A binder for the cyclic nucleotide-binding domain-containing protein from Bacteriovoracales faced a problem of mixed chemistry. The site combined aromatic and aliphatic side chains with acidic ones across strands, helices and loops, so a partner had to cover nonpolar surface while accommodating charges that are costly to strip of water.

The target sequence was: MSLKKISLKPNEFLCRKDEKDNDLYYVENGELLVFGVDGTKVTPIAYINGGEFVGELSFFDNTNRSAYVMCTADSELILIPAQDKNEYMPDWLIKIAQNMCHQIRSLDQRIIKKGIRRNLQDSVKPLSIEEQRKILEAIEEDREKRIEQE

The starting design, a helical minibinder of 63 residues, was: RITRRRRKRVARRVVRRARRSGPERIFAALAVRILFSLMELLGIDDDEDEYERRAERLLARLR

Backbone model:
Amino acid sequence: MSLKKISLKPNEFLCRKDEKDNDLYYVENGELLVFGVDGTKVTPIAYINGGEFVGELSFFDNTNRSAYVMCTADSELILIPAQDKNEYMPDWLIKIAQNMCHQIRSLDQRIIKKGIRRNLQDSVKPLSIEEQRKILEAIEEDREKRIEQE
Amino acid sequence: RITRRRRKRVARRVVRRARRSGPERIFAALAVRILFSLMELLGIDDDEDEYERRAERLLARLR
């Protein structure tokens, strides 16, 4: 069994808020930004680097994407289909992950709504106004590309 | 409390030592990530050796 590889460039999107997509991605190398949008405010949640996973919330609890995920560097990823999780993980471990995902999602929503995050050792720095504007432009460009392909 | 970077280093070391390959290695890494998130939630996340020991036991059980 081999997993599909995906290559993305800076400003390309891996995940889009509210999209029905439950697959998991493993980052072999690269850098991605997880963020939320409220009006014109872009709130960073986390940077994801090599050796990490993207999309575990939707993967474990079968909900739509809760945030945007955009590459900030050339990134190489491995696609892990949602339908394969039971092949490699016992049910009890999946249930633990599902419970934790519910708690994690509640916290992420509070960060997005308040738009404030304390600057801790592992926390994400706020985005400048110019950085937010560029991300909003990237979202619009991605939306236009997807409409053209439909 | 142990930093996110140190936790990642421990996870990488444990998964490498388990000598899994292909998809099994990725799922082993995922299992360890779930364990570390649980340990953080329960407040048992201040000892790098404890993370390593529990991760090794988890992967042995999942063989």

All structures and changes in binding described here were computed, and none was confirmed by experiment. Each mutation was made on the current lead, the best design up to that point.

The first design put histidine in place of Phe27, which lay in the binder's second helix against the target's Ile80, Tyr88 and Met89. With this mutation, binding was predicted to be far poorer, and the starting design remained the current lead. The mutant could not be placed reliably on the target, so its contacts were unknown, but a smaller, polar ring probably suited this hydrophobic patch badly.

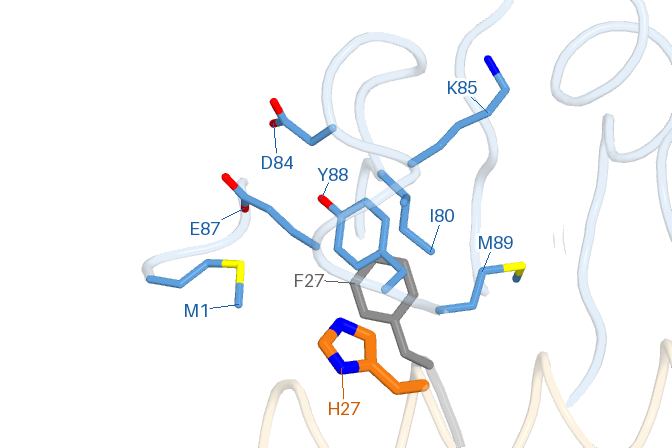
Histidine (orange) in place of the binder's Phe27 (gray), with target residues in blue, including Ile80, Tyr88 and Met89. Dashes in these pictures mark polar contacts in a single prediction; only those that persist from model to model count as bonds in the text.

Leucine in place of Ala29 enlarged a second-helix residue that touched the target's Phe53. This design came out far ahead in the predictions and became the current lead. The leucine reached the target's Tyr26 as well as Phe53, probably burying aromatic surface that a methyl group could not cover. The binder's Arg25 also gained a salt bridge to target Glu28, and its Ile26 a contact with target Leu3.

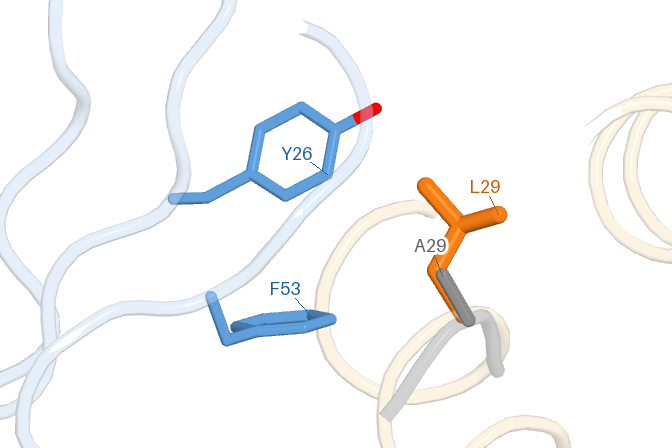
Leucine in place of Ala29, beside the target's Tyr26 and Phe53.

In the first helix, Lys8 lay against the target's Gly51 and Glu52, forming a salt bridge with the latter and a hydrogen bond to the backbone of Gly50. With glutamate in place of Lys8, the design ended up a weaker predicted binder and was set aside. The glutamate only grazed these residues, presumably repelled by the like charge of Glu52.

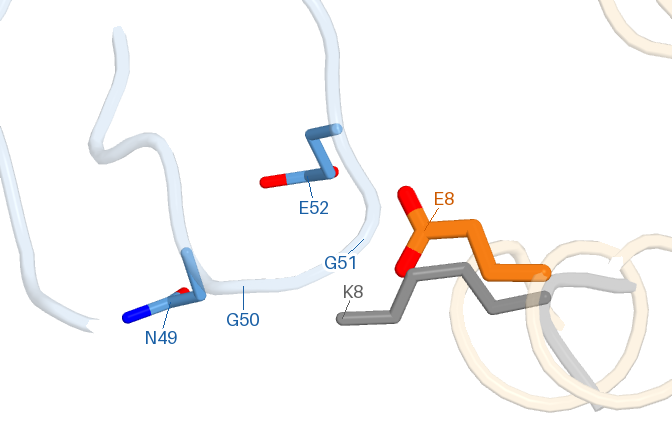
Glutamate in place of Lys8, with the target's Gly50, Gly51 and Glu52.

Valine in place of Glu24 altered a second-helix residue that just brushed the target's Tyr88. The mutant was expected to bind less avidly than the current lead. Valine made no lasting contact, and the binder's Arg25 and Ile34 lost their respective interactions with target Glu28 and Met100. A β-branched residue may have disturbed the start of the helix.

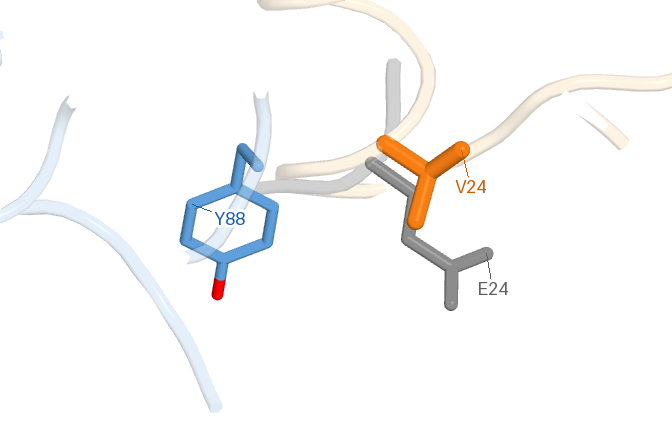
Valine in place of Glu24, with the target's Tyr88.

Isoleucine in place of Lys8 removed the amine that had bonded to the target's Gly50 backbone and Glu52. Following this mutation, the modelled complex showed improved binding, and the design, which retained Leu29, became the current lead. Isoleucine rested on target Gly51 and Glu52, while the binder's Arg7 gained a salt bridge to Glu52 and its Arg4 settled against the same residue. Further away, binder Pro23 reached target Ser2, and binder Arg33 lost its salt bridge to target Glu56. Position 8 apparently did well with nonpolar packing when nearby arginines could answer the target's charge.

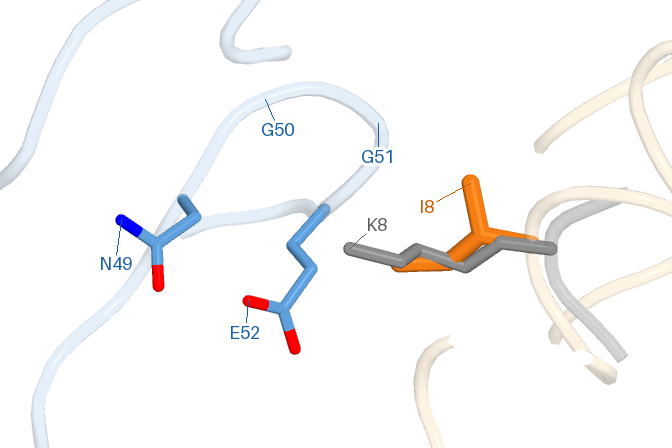
Isoleucine in place of Lys8, with the target's Gly50, Gly51 and Glu52.

The next design carried leucine in place of Arg61, a third-helix residue in marginal contact with the target's Trp92. Binding was predicted to be comparable, and the mutation was not kept. Leucine did lie against the indole ring, but this contact seemed to bring little net benefit.

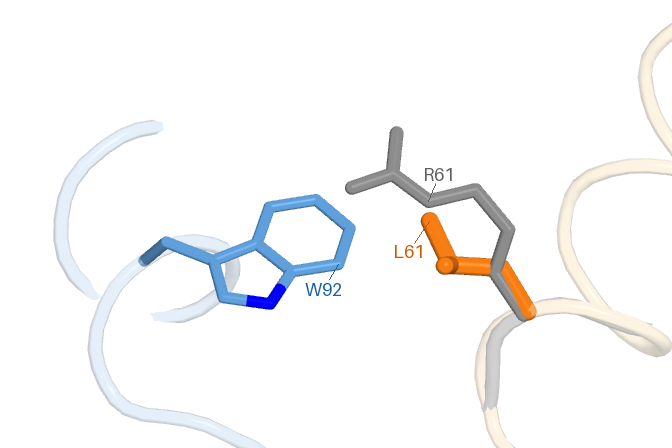
Leucine in place of Arg61, with the target's Trp92.

Valine in place of Phe27 removed a ring that now touched the target's Ile80, Asp84, Tyr88 and Met89. The design came out behind the current lead in the predictions. Valine retained only Tyr88, probably being too short to span the patch, and a new hydrogen bond from binder Arg12 to the backbone of target Glu28 did not make up the difference.

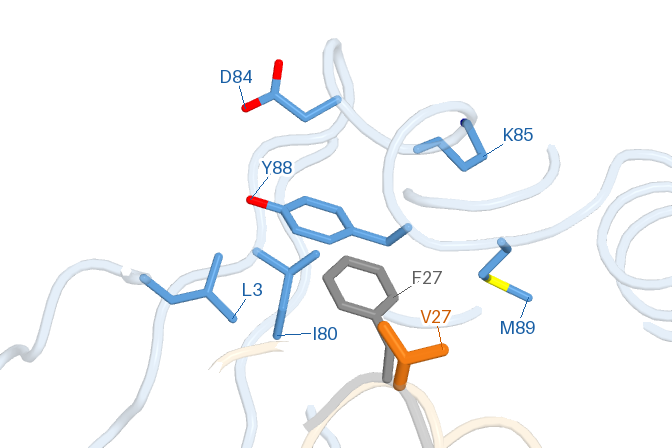
Valine in place of Phe27, with target residues including Ile80, Asp84, Tyr88 and Met89.

Arg12, in the binder's first helix, skimmed the target's Tyr26, Glu28, Gly50 and Gly51. With lysine in place of Arg12, the design was predicted to bind much like the current lead, which was retained. Lysine made only glancing contact with Tyr26 and Gly51, suggesting that either cation could serve at this loosely engaged position.

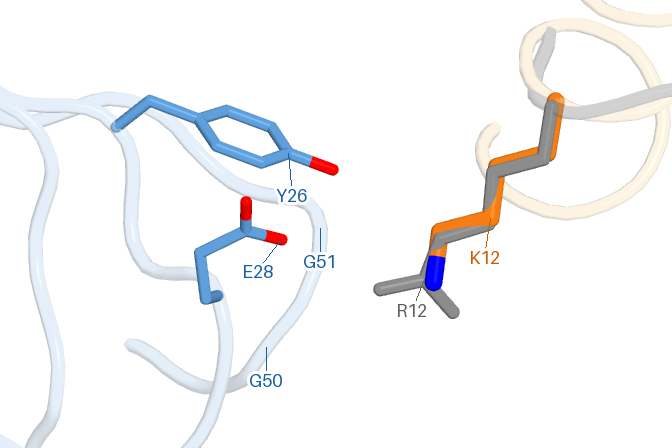
Lysine in place of Arg12, with the target's Tyr26, Glu28, Gly50 and Gly51.

Phenylalanine in place of Leu38 enlarged a second-helix side chain resting on the target's Met100. This mutant was expected to bind less avidly than the current lead. The ring touched target Ile96 as well as Met100, and polar contacts shifted, with the binder's Arg12 and Arg33 gaining partners and its Arg7 losing Glu52 on the target. These contacts did not clearly explain the decline.

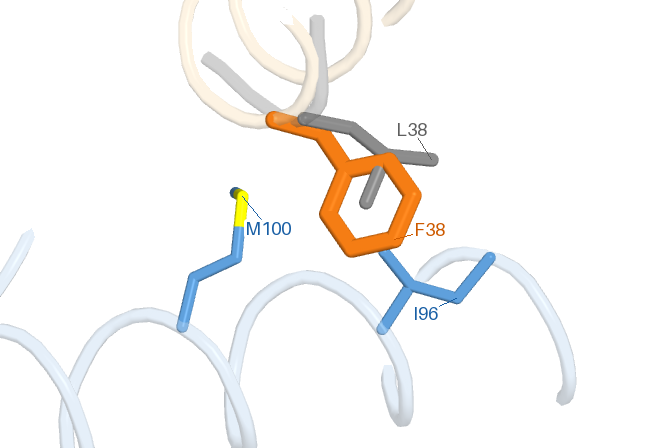
Phenylalanine in place of Leu38, with the target's Ile96 and Met100.

Isoleucine in place of Leu58 moved the branch point of a third-helix residue that scarcely reached the target's Trp92. Following this mutation, computed binding was essentially unchanged, and leucine was kept. Isoleucine sat more closely against Trp92, but, as at binder position 61, added contact with this ring appeared to be worth little.

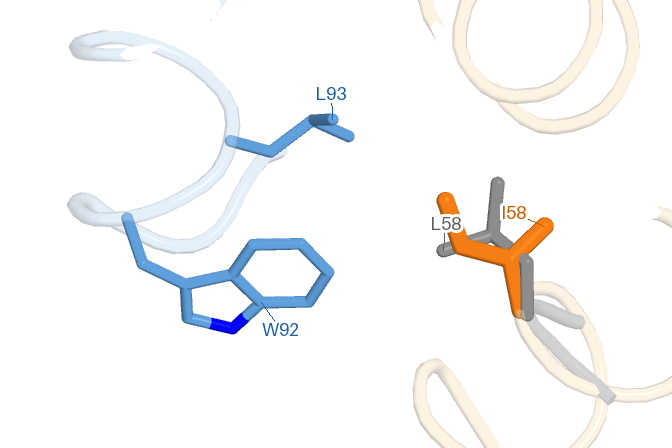
Isoleucine in place of Leu58, with the target's Trp92 and Leu93.

Methionine in place of Phe27 set a flexible chain where the ring had met the target's Ile80, Asp84, Tyr88 and Met89. Binding was predicted to be poorer than that of the current lead. Methionine held Ile80 and Tyr88 but lost Asp84 and Met89, so hydrophobicity and length seemed an incomplete substitute for a broad, rigid ring.

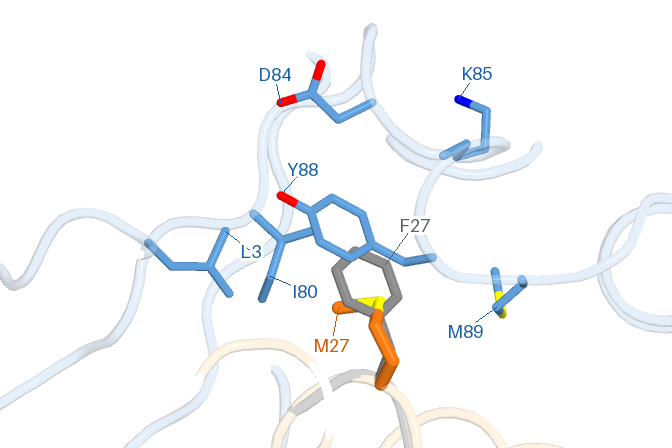
Methionine in place of Phe27, with target residues including Ile80, Asp84, Tyr88 and Met89.

Leucine in place of Phe27 presented a branched aliphatic group to those same target residues. In the predictions, this design came out far behind the current lead. Leucine touched only Tyr88, while the binder's Pro23 and Leu30 lost contact with target Tyr88 and Phe60, respectively. The poor fit seemed to spread along the helix, which may explain why leucine fared worse than the smaller valine.

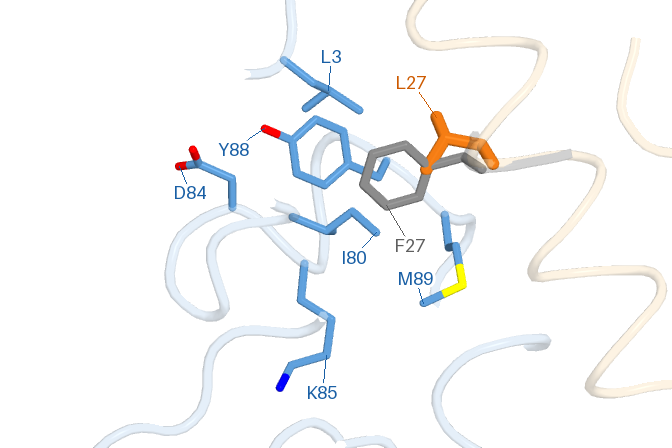
Leucine in place of Phe27, with target residues including Ile80, Asp84, Tyr88 and Met89.

Near the end of the binder's third helix, Leu62 covered the target's Pro90 and Trp92. With arginine in place of Leu62, the design ended up a weaker predicted binder than the current lead. Arginine found no stable partner, probably because its charged end favored water over these nonpolar rings.

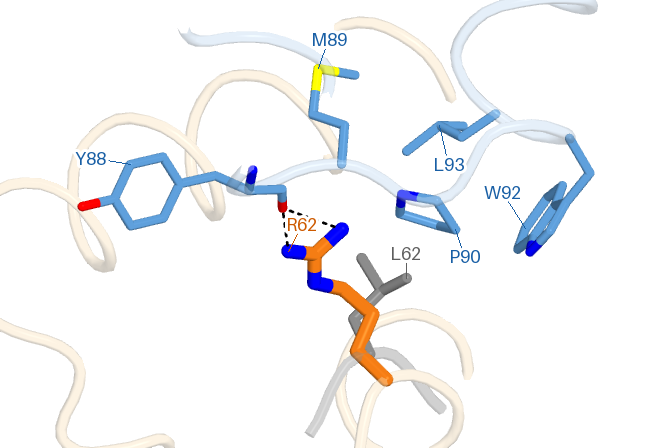
Arginine in place of Leu62, with target residues including Pro90 and Trp92.

Proline in place of Arg7 changed a first-helix residue that formed a salt bridge with the target's Glu52. The mutant was expected to bind far less avidly than the current lead. Proline made no persistent contact with the target. Lacking a backbone amide hydrogen, it may also have destabilized the helix, an effect that could not be separated from the loss of charge.

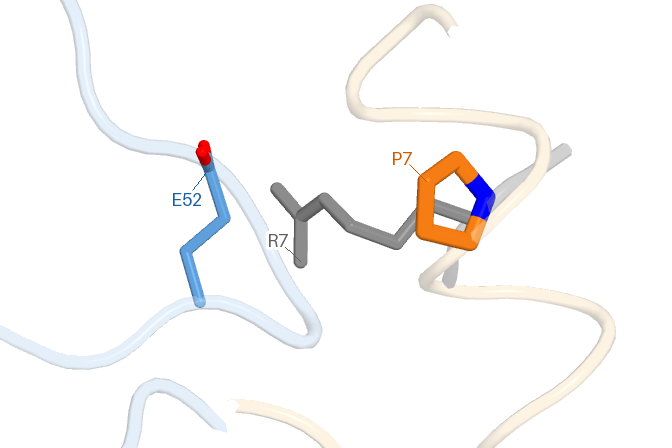
Proline in place of Arg7, with the target's Glu52.

Methionine in place of Arg33 neutralized a second-helix residue lying against the target's Phe53. Following this mutation, the modelled complex showed greatly impaired binding. Methionine still touched Phe53, so the local contact did not explain the result. Elsewhere, the binder's Arg7, Pro23 and Leu30 lost their respective interactions with target Glu52, Ser2 and Phe60. The arginine's charge may have helped to position the helix near target Glu56, even without a steady salt bridge.

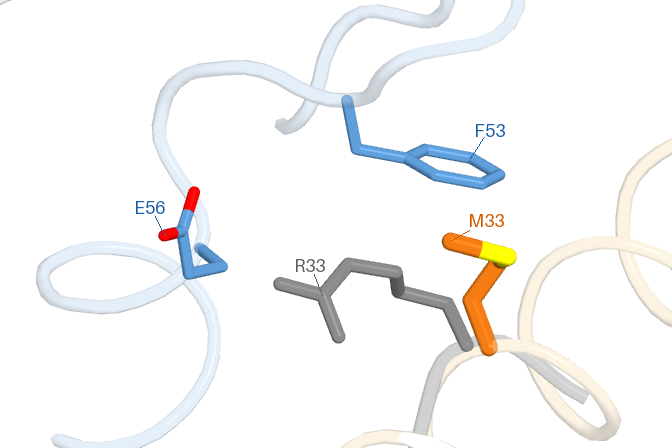
Methionine in place of Arg33, with the target's Phe53 and Glu56.

Tryptophan in place of Ile34 enlarged a second-helix residue seated among the target's Phe60, Leu93, Ala97 and Met100. Binding was predicted to be far poorer than that of the current lead. The indole reached target Glu56 and Cys101 but lost Leu93, and the binder's Pro23, Phe27 and Leu62 each gave up some contact. The ring was probably too bulky for the pocket and shifted the binder.

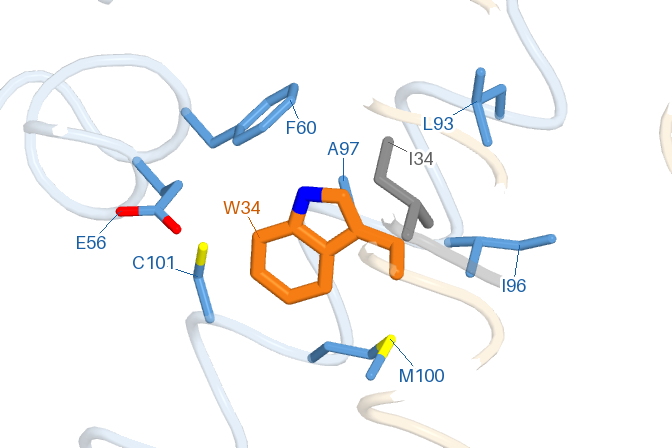
Tryptophan in place of Ile34, with target residues including Glu56, Phe60, Leu93, Ala97, Met100 and Cys101.

Valine in place of Pro23 altered the start of the second helix, where proline touched the target's Met1, Ser2, Leu3 and Tyr88. The design came out behind the current lead in the predictions. Valine kept these contacts except for Ser2, and the proline ring may have been better at fixing the backbone against the target's amino terminus.

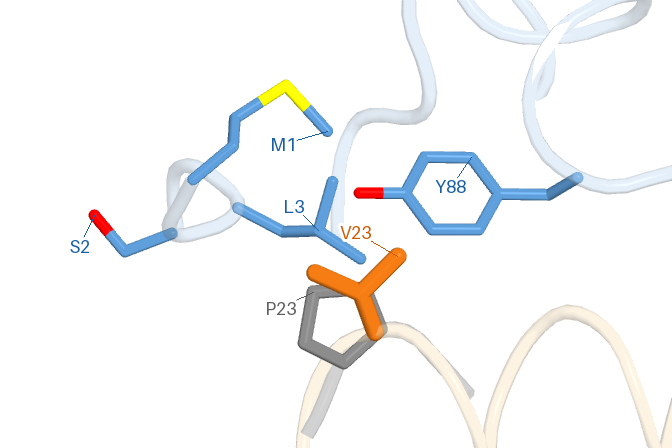
Valine in place of Pro23, with the target's Met1, Ser2, Leu3 and Tyr88.

Proline in place of Arg25 replaced the second-helix residue that paired with the target's Glu28. This design ended up a weaker predicted binder than the current lead. Proline had no steady partner, and binder Pro23 lost target Ser2. The missing salt bridge and a more constrained backbone could both have contributed.

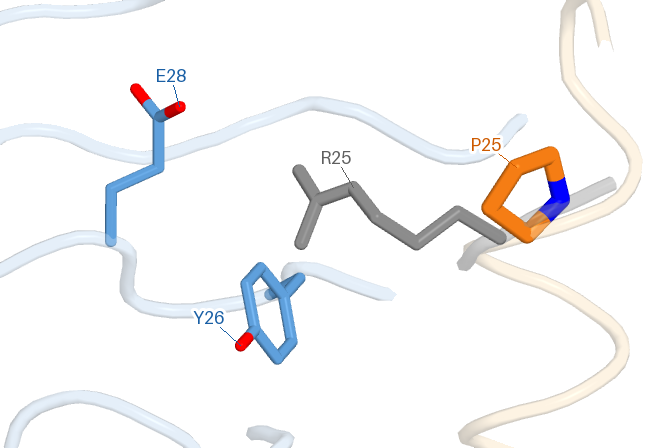
Proline in place of Arg25, with the target's Tyr26 and Glu28.

The best design overall therefore carried leucine in place of Ala29 and isoleucine in place of Lys8. It was predicted to bind far better than the starting design, and its interface was modelled with confidence.

Its sequence was: RITRRRRIRVARRVVRRARRSGPERIFALLAVRILFSLMELLGIDDDEDEYERRAERLLARLR

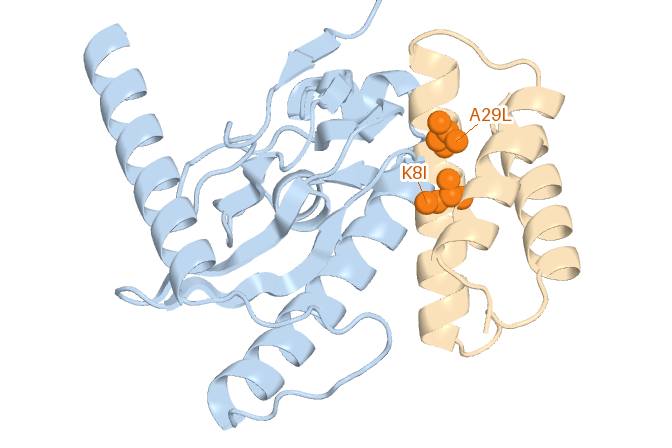
The final complex, with the target in pale blue, the binder in pale orange and the mutated side chains, Ile8 and Leu29, as orange spheres.

Taken together, the predictions favored a binder whose second helix laid closely fitted hydrophobic side chains across the site. They preferred phenylalanine at position 27, against the target's Ile80, Tyr88 and Met89, to every alternative tried, leucine to alanine at 29, over target Tyr26 and Phe53, and isoleucine to tryptophan at 34. The binder's Ile26 and Leu30 also contributed to this face but were never varied. Around it, the favored residues were proline at 23, isoleucine at 8 and leucine at 62, with arginines at 7, 25 and 33 near the target's Glu52, Glu28 and Glu56, although arginine at 7 and 25 was compared only with proline.

The predictions disfavored an acidic residue at binder position 8, larger aromatic rings at 34 or 38, methionine at 33, arginine at 62, valine at 23 or 24, and new prolines within the helices. Extra contact with the target's Trp92 made little difference. Added nonpolar surface improved predicted binding only at positions 8 and 29, where it lay over the target's strands.